The target was the bacterial acyl-CoA thioester hydrolase YciA: MSERIPSGELCVRTLAMPGDTNPNGDIFGGWVLSQMDIAGGIYSGKRCSGRTVTVAVDSMTFHRPVLVGDVVCCYCETVKEGNTSLAVKIEAWVIRKHESHRTIVTEGVFTYVAVDENRKPRSINSSEY

The starting design was an 80-residue minibinder: GEELEERLAELLSEQIELKSNFLRLMREYKERFEEARKGGESPEEYKRLKREYFKVQERYVKRHFEILEEIQEVMEALKQ

The predicted pose of the binder on its target:
Amino acid sequence: MSERIPSGELCVRTLAMPGDTNPNGDIFGGWVLSQMDIAGGIYSGKRCSGRTVTVAVDSMTFHRPVLVGDVVCCYCETVKEGNTSLAVKIEAWVIRKHESHRTIVTEGVFTYVAVDENRKPRSINSSEY
Amino acid sequence: GEELEERLAELLSEQIELKSNFLRLMREYKERFEEARKGGESPEEYKRLKREYFKVQERYVKRHFEILEEIQEVMEALKQ
Repeated sequence: MSERIPSGELCVRTLAMPGDTNPNGDIFGGWVLSQMDIAGGIYSGKRCSGRTVTVAVDSMTFHRPVLVGDVVCCYCETVKEGNTSLAVKIEAWVIRKHESHRTIVTEGVFTYVAVDENRKPRSINSSEY
Repeated sequence: GEELEERLAELLSEQIELKSNFLRLMREYKERFEEARKGGESPEEYKRLKREYFKVQERYVKRHFEILEEIQEVMEALKQ
């Protein structure tokens, strides 16, 4: 198989609705970005056992548009661990309406910092809980 | 120094609050869209709701990246 498949853990699965469109009727790219960041937050929160904060978004590649009715699936994979930070590769894939295969639409690397109850950086291996 | 560490904490706190508020607003707007569909609201009222929501999303995205830029600047300065 030469086809690309999703890499990482599925963290967000959501339906692109008509309300998620820009004034021109296209799914807003900012909405897609927000879904990816939500996924990264869920993923990094689990890895870091507590609250994390997005501190960087890099290497964004926009492959294809998201259409109304698409099921957007965000996959997360750790690409680097620092002392207080976690770099997460996030791939946004869609299942088009009436199709069963997945198509990649956007990918990027989001960096999260683990924080304590005072919102200061903490070790990713410590626990906020 | 100490001023930069305090500024970083402020930026991280602002990022947390920004995302928390946006997630709350997203949920609220999804409920309002559902109510509009069930209540049979006019097409014009639905369009108004979409414009409000888009402005909220656009504002979030702009501020999100402004904060990211400042965080990167402060973190880079802390390495000096």

The site on the target combined a helical stretch from G30 to G41, a strand from V53 to V57, and loops that included G19 to P23, F28 and R119 to P121. The binder met it with two helices. Helix 1 lay mainly against the target's R119 loop, V53, D37 and I38, while helix 2 ran from the target's G19 loop past F28 to the strand. All structures and binding outcomes here were computed, not measured.

## Variant 1: L8A+A9Q

In helix 1, the binder's L8 only grazed the target's P121, and A9 was just within reach of R119 and K120. In the L8A+A9Q variant, predicted recognition of the target was far poorer. No reliable pose emerged, and such faint original contacts did not explain the loss. Neither substitution could be blamed alone, and the starting design remained the running best.

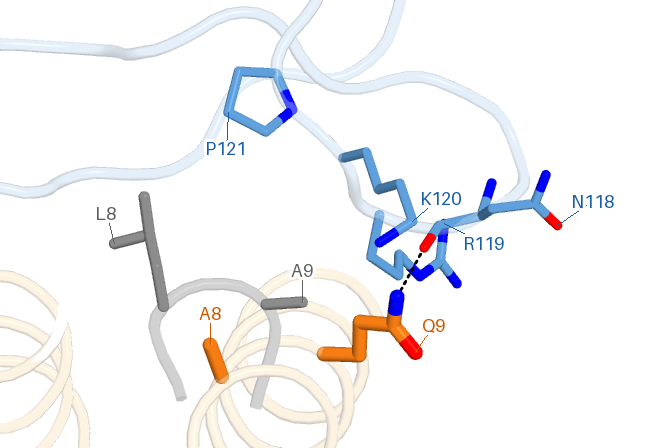
L8A+A9Q beside the target's N118 to P121, with old side chains in gray, new ones in orange and target residues in blue. The close-ups each come from a single predicted structure, whose polar contacts are dashed; only those that persist from model to model count as bonds in the text.

## Variant 2: E17W

The binder's E17, in helix 1, formed a salt bridge with the target's R119. With E17W introduced, the modelled affinity of the binder for the target fell. The tryptophan found no stable contact, so the likely cost was a charge pair lost with nothing to replace it. It was not kept.

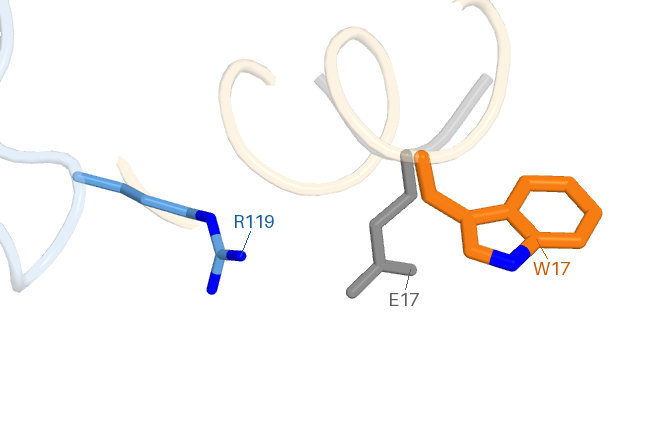
E17W beside the target's R119.

## Variant 3: F22Y

F22, midway along the binder's helix 1, only brushed the target's S34. For the F22Y variant, predicted affinity relative to the running best rose. The tyrosine packed against S34, and this fuller contact with a small polar residue may have accounted for the gain. F22Y was carried forward.

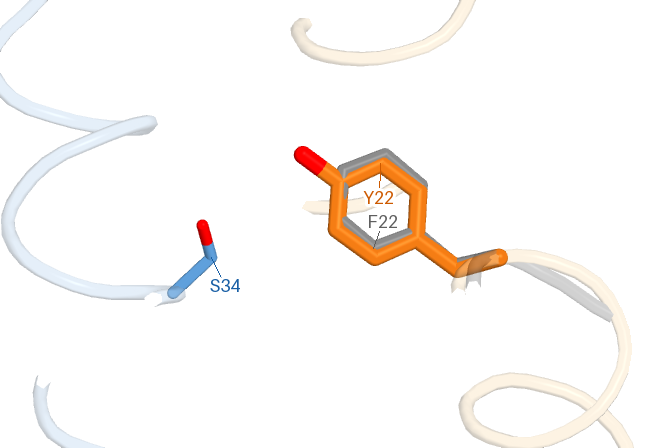
F22Y beside the target's S34.

## Variant 4: E17D+Q57M

The binder's E17 paired with the target's R119, while Q57, in helix 2, rested against the target's F28 and W31. In the E17D+Q57M variant, computed recognition of the target was much poorer. Aspartate kept the salt bridge and methionine touched both aromatic rings, but the binder's V61 lost the target's F28, and its F65 lost V57. Helix 2 may have been seated less well, though the responsible substitution was not isolated. Both were dropped.

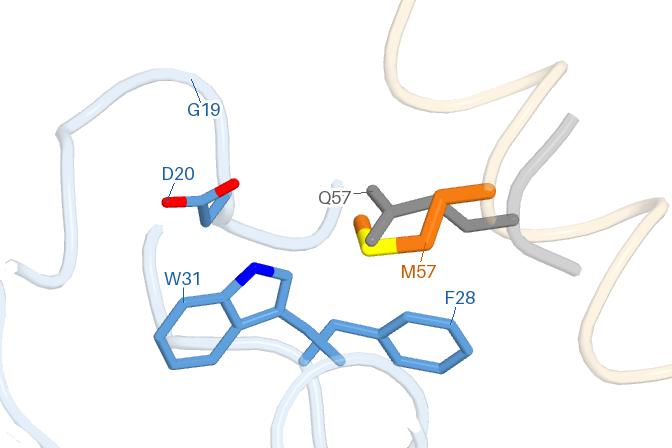
The Q57M substitution of this pair, with the target's G19, D20, F28 and W31.

## Variant 5: Q57V

Here the binder's Q57, lying against the target's F28 and W31, was changed alone. With Q57V introduced, predicted affinity fell steeply. Valine reached W31 but not F28, and contacts shifted widely. The binder's Q15 and K19 made new contacts with the target's T54, and its Y22 hydrogen-bonded to S34. Meanwhile the binder's L12 left P121, and K19 and K50 lost hydrogen bonds to the target's D37 backbone and T21.

Together with the methionine variant, this suggested that glutamine's combination of reach and a polar tip helped seat the binder. Q57 stayed.

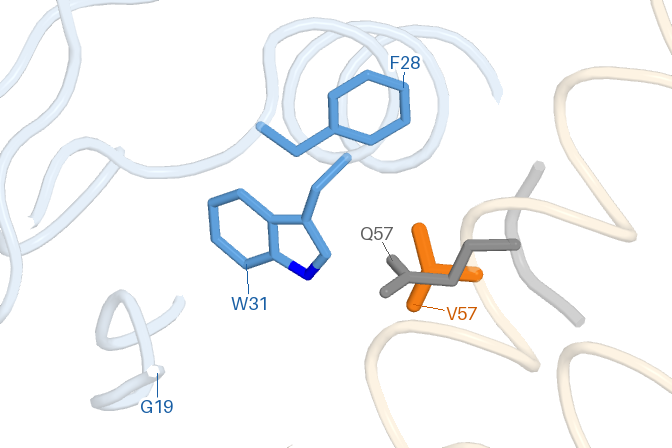
Q57V with the target's G19, F28 and W31.

## Variant 6: L68K

The binder's L68, in helix 2, lay on the target's strand at T54, V55 and V57. For the L68K variant, expected affinity was far below that of the running best. The complex had no dependable pose from which to read new contacts. Burying a charged amine against a largely nonpolar patch is costly, which was the probable reason. The lysine was discarded.

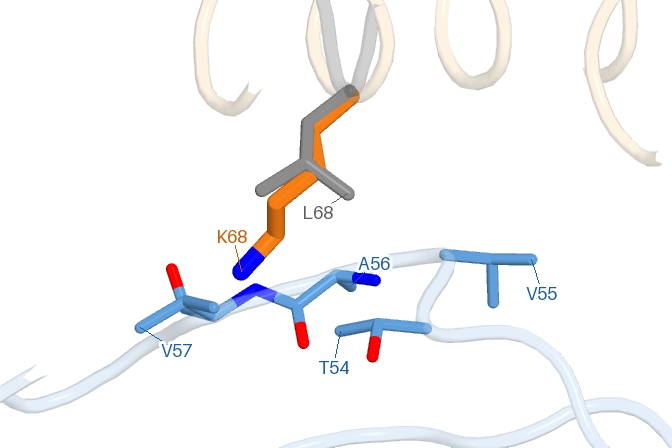
L68K laid onto the earlier design's pose, with the target's T54 to V57.

## Variant 7: F33L+V61F

The binder's F33, in helix 1, packed against the target's G19, and its V61, in helix 2, against F28 and G30. In the F33L+V61F variant, modelled recognition of the target was poorer. The leucine still touched G19, and the phenylalanine added the target's L33 and S34 to valine's contacts. The binder's L8 and A9 settled onto the target's P121 and K120, but its F65 lost V57.

A large ring facing the target's helix may have displaced neighbouring packing, although F33L could also have contributed. Neither was kept.

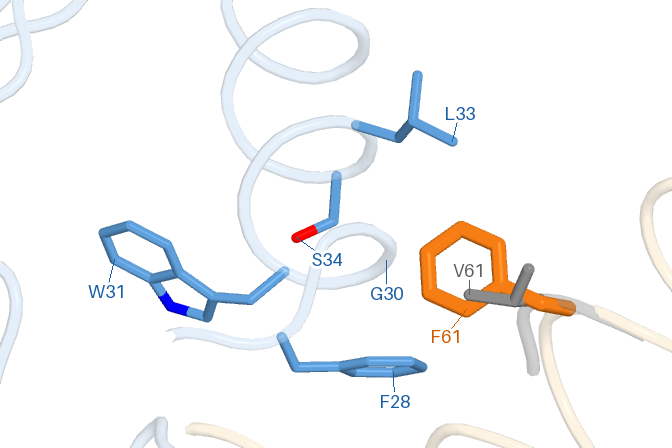
The V61F substitution of this pair, with the target's F28, G30, W31, L33 and S34.

## Variant 8: Y53W

Y53, in the binder's helix 2, packed against the target's loop at G19. With Y53W introduced, computed affinity rose. The tryptophan hydrogen-bonded to the target's D20, and farther along the helix the binder's M75 came to rest on V55. An indole offers an NH donor on a broad, rigid ring, which plausibly suited this acidic loop position. Y53W joined F22Y in the running best.

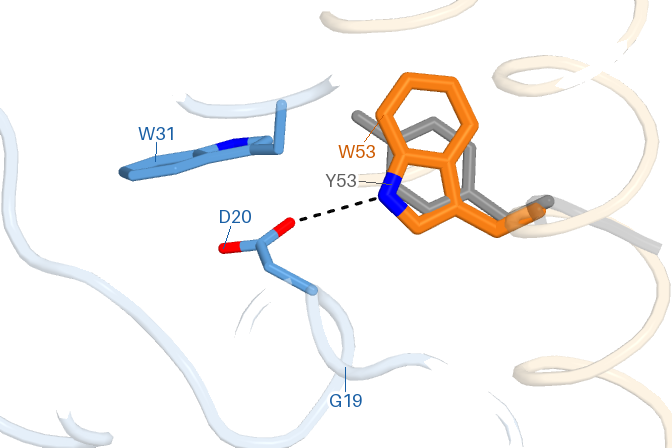
Y53W with the target's G19, D20 and W31.

## Variant 9: H64F+L68I

One turn apart on helix 2, the binder's H64 touched the target's T54, and its L68 covered T54, V55 and V57. For the H64F+L68I variant, predicted affinity relative to the running best rose. The phenylalanine spanned the target's L33, D37, T54 and V57, while the isoleucine lay on V55 and A56.

The ring appeared to fill the space between the target's helix and strand, with isoleucine keeping position 68 nonpolar, as lysine had not. The gain could be credited only to the pair, and both were carried forward.

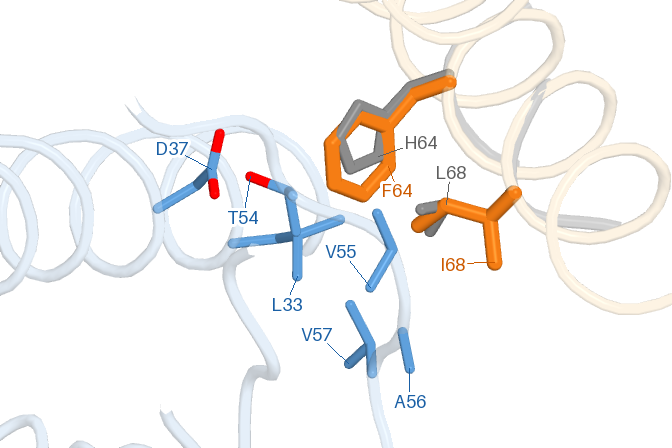
H64F+L68I with the target's L33, D37 and T54 to V57.

## Variant 10: S20E+V61L

The binder's S20, in helix 1, had no stable target contact, and its V61 now touched the target's F28, G30 and L33. In the S20E+V61L variant, predicted recognition of the target was intact but no better. Glutamate formed a salt bridge with the target's R51. Leucine kept F28 and G30, but both it and the binder's F64 lost the target's L33. The effects could have cancelled or each been negligible, and the running best was unchanged.

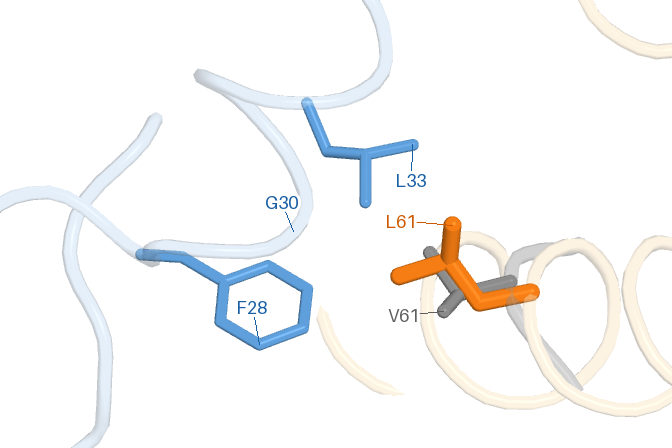
The V61L substitution of this pair, with the target's F28, G30 and L33.

## Variant 11: S20E

The binder's S20, which had no regular partner on the target, was next replaced alone. With S20E introduced, modelled affinity held steady. The salt bridge to the target's R51 formed again. Charge pairs near solvent often repay little more than the cost of shedding water, which may have applied here. S20E was not adopted.

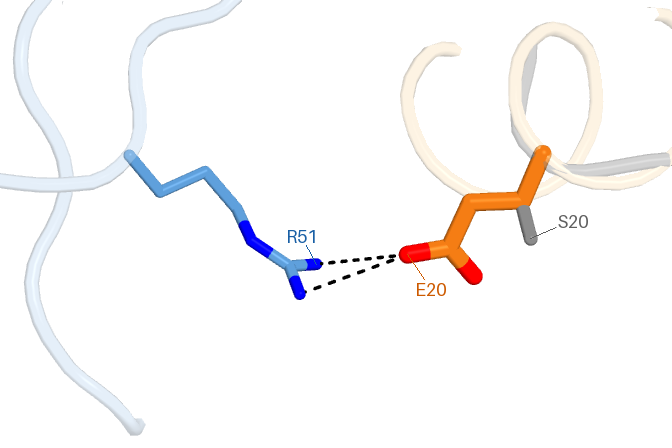
S20E beside the target's R51.

## Variant 12: S20E+A77L

Neither the binder's S20 nor its A77, near the end of helix 2, consistently touched the target. For the S20E+A77L variant, expected affinity stayed level with the running best. Glutamate again paired with the target's R51, while the leucine remained clear of the interface, where its added bulk presumably had nothing to act on. Neither was retained.

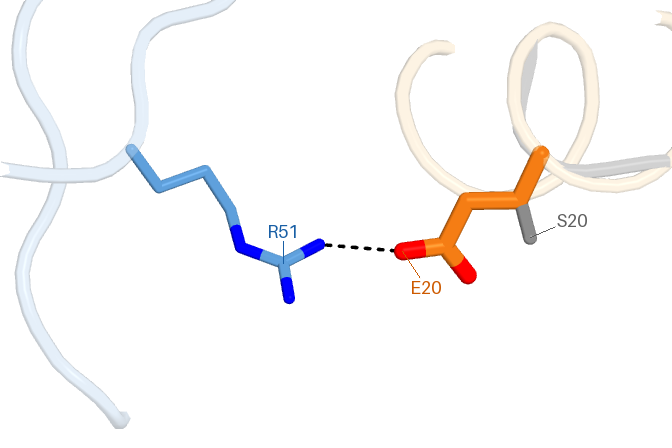
The S20E substitution of this pair, with the target's R51.

## Variant 13: V61L

The binder's V61, against the target's F28, G30 and L33, was then changed by itself. In the V61L variant, computed recognition of the target was essentially unchanged. As before, leucine held F28 and G30, and positions 61 and 64 of the binder both lost the target's L33. The position apparently tolerated a slightly larger aliphatic side chain, and the earlier pairing with S20E had probably combined two neutral changes. Valine stayed.

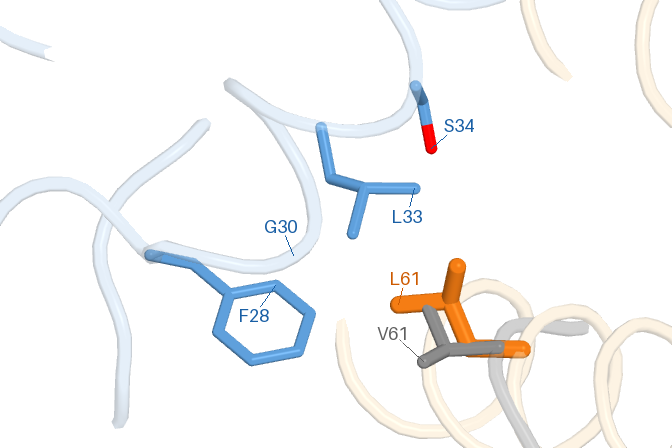
V61L with the target's F28, G30, L33 and S34.

## Variant 14: K79A

K79, at the far end of the binder's helix 2, made no lasting contact with the target. With K79A introduced, predicted affinity held steady. Alanine made none either, suggesting that this charge was too remote to matter. The substitution was not kept.

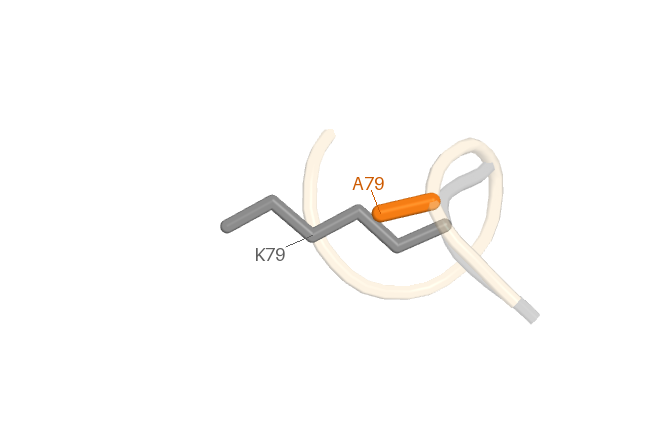
K79A, with no target residue close enough to be drawn.

## Variant 15: E69G

The binder's E69 adjoined I68 in helix 2 but did not itself engage the target. For the E69G variant, modelled affinity stayed level with the running best. Glycine also made no contact, so the side chain seemed dispensable for recognition, although glycine generally destabilizes helices. E69 remained.

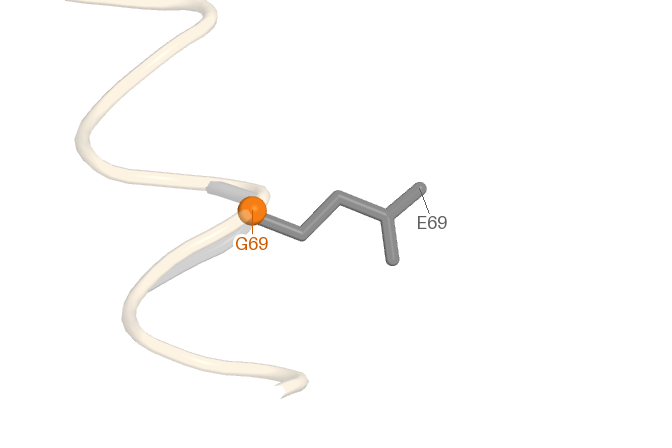
E69G, with no target residue close enough to be drawn.

## Variant 16: S13G

The binder's S13, in helix 1, rested against the target's R119. In the S13G variant, predicted recognition of the target was preserved. Glycine only skimmed the arginine, implying that the serine's small contact contributed little. The running best stayed as it was.

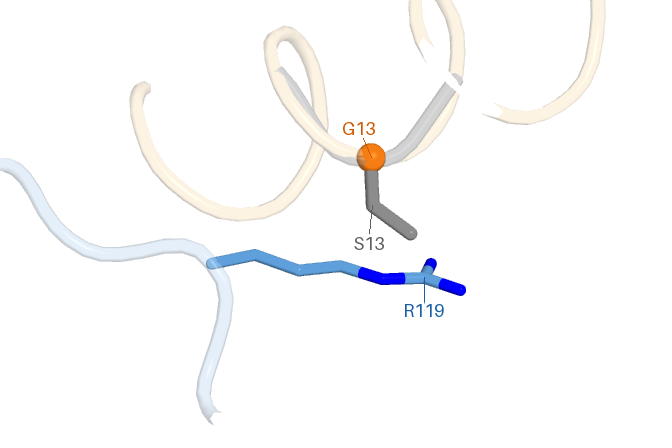
S13G beside the target's R119.

## Variant 17: Y22F

The binder's Y22 by now both packed against the target's S34 and hydrogen-bonded to it. With Y22F introduced, computed affinity held steady. The restored phenylalanine lost the hydrogen bond but packed on S34, which it had only brushed in the starting design. Ring packing may therefore have mattered more than the hydroxyl, with the intervening substitutions perhaps helping either ring to sit there. Tyrosine was retained.

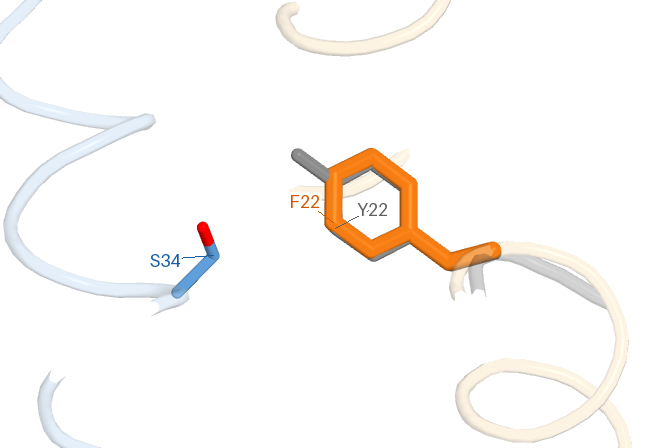
Y22F beside the target's S34.

## What the target wanted

The overall best design carried F22Y+Y53W+H64F+L68I: GEELEERLAELLSEQIELKSNYLRLMREYKERFEEARKGGESPEEYKRLKREWFKVQERYVKRFFEIIEEIQEVMEALKQ

Its interface was modelled with confidence, and its predicted binding was far better than that of the starting design.

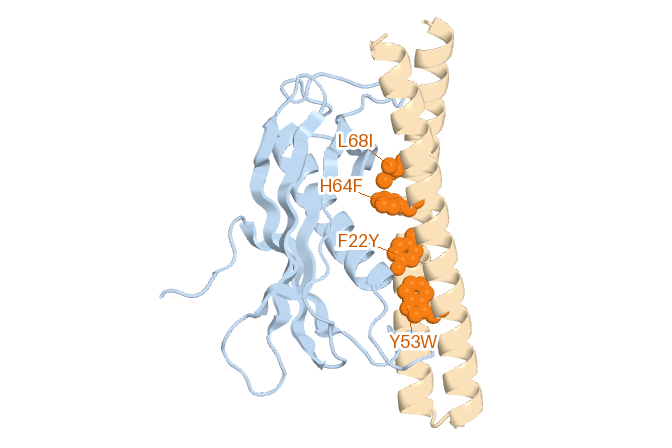
The whole final complex, with the target in pale blue, the binder in pale orange and side chains that differ from the start as orange spheres.

On the binder's helix 2, the predictions favored a nonpolar face over the target's L33 and its T54 to V57 strand. Phenylalanine at 64 with isoleucine at 68 did best, flanked by the unvaried F65 and I71. Position 61 accepted valine or leucine against the target's F28 and G30. Position 57 did best as glutamine against F28, and position 53 as tryptophan, hydrogen-bonded to the target's D20.

On the binder's helix 1, they favored an aromatic ring at 22 packed on the target's S34. The binder's L12 and I16 covered the target's V53, and its K19 paired with D37, though none of these was tested. Glutamate at 17 did better than tryptophan, even though its bridge to the target's R119 was absent from the final model.

The predictions argued against lysine at binder position 68, valine at 57 and tryptophan at 17, and against L8A+A9Q, E17D+Q57M and F33L+V61F as pairs. An added salt bridge to the target's R51 brought no predicted gain, nor did the changes at binder positions 13, 69, 77 and 79. Overall, they favored close nonpolar and aromatic packing, with a hydrogen bond to the target's D20 loop, over simply adding contacts.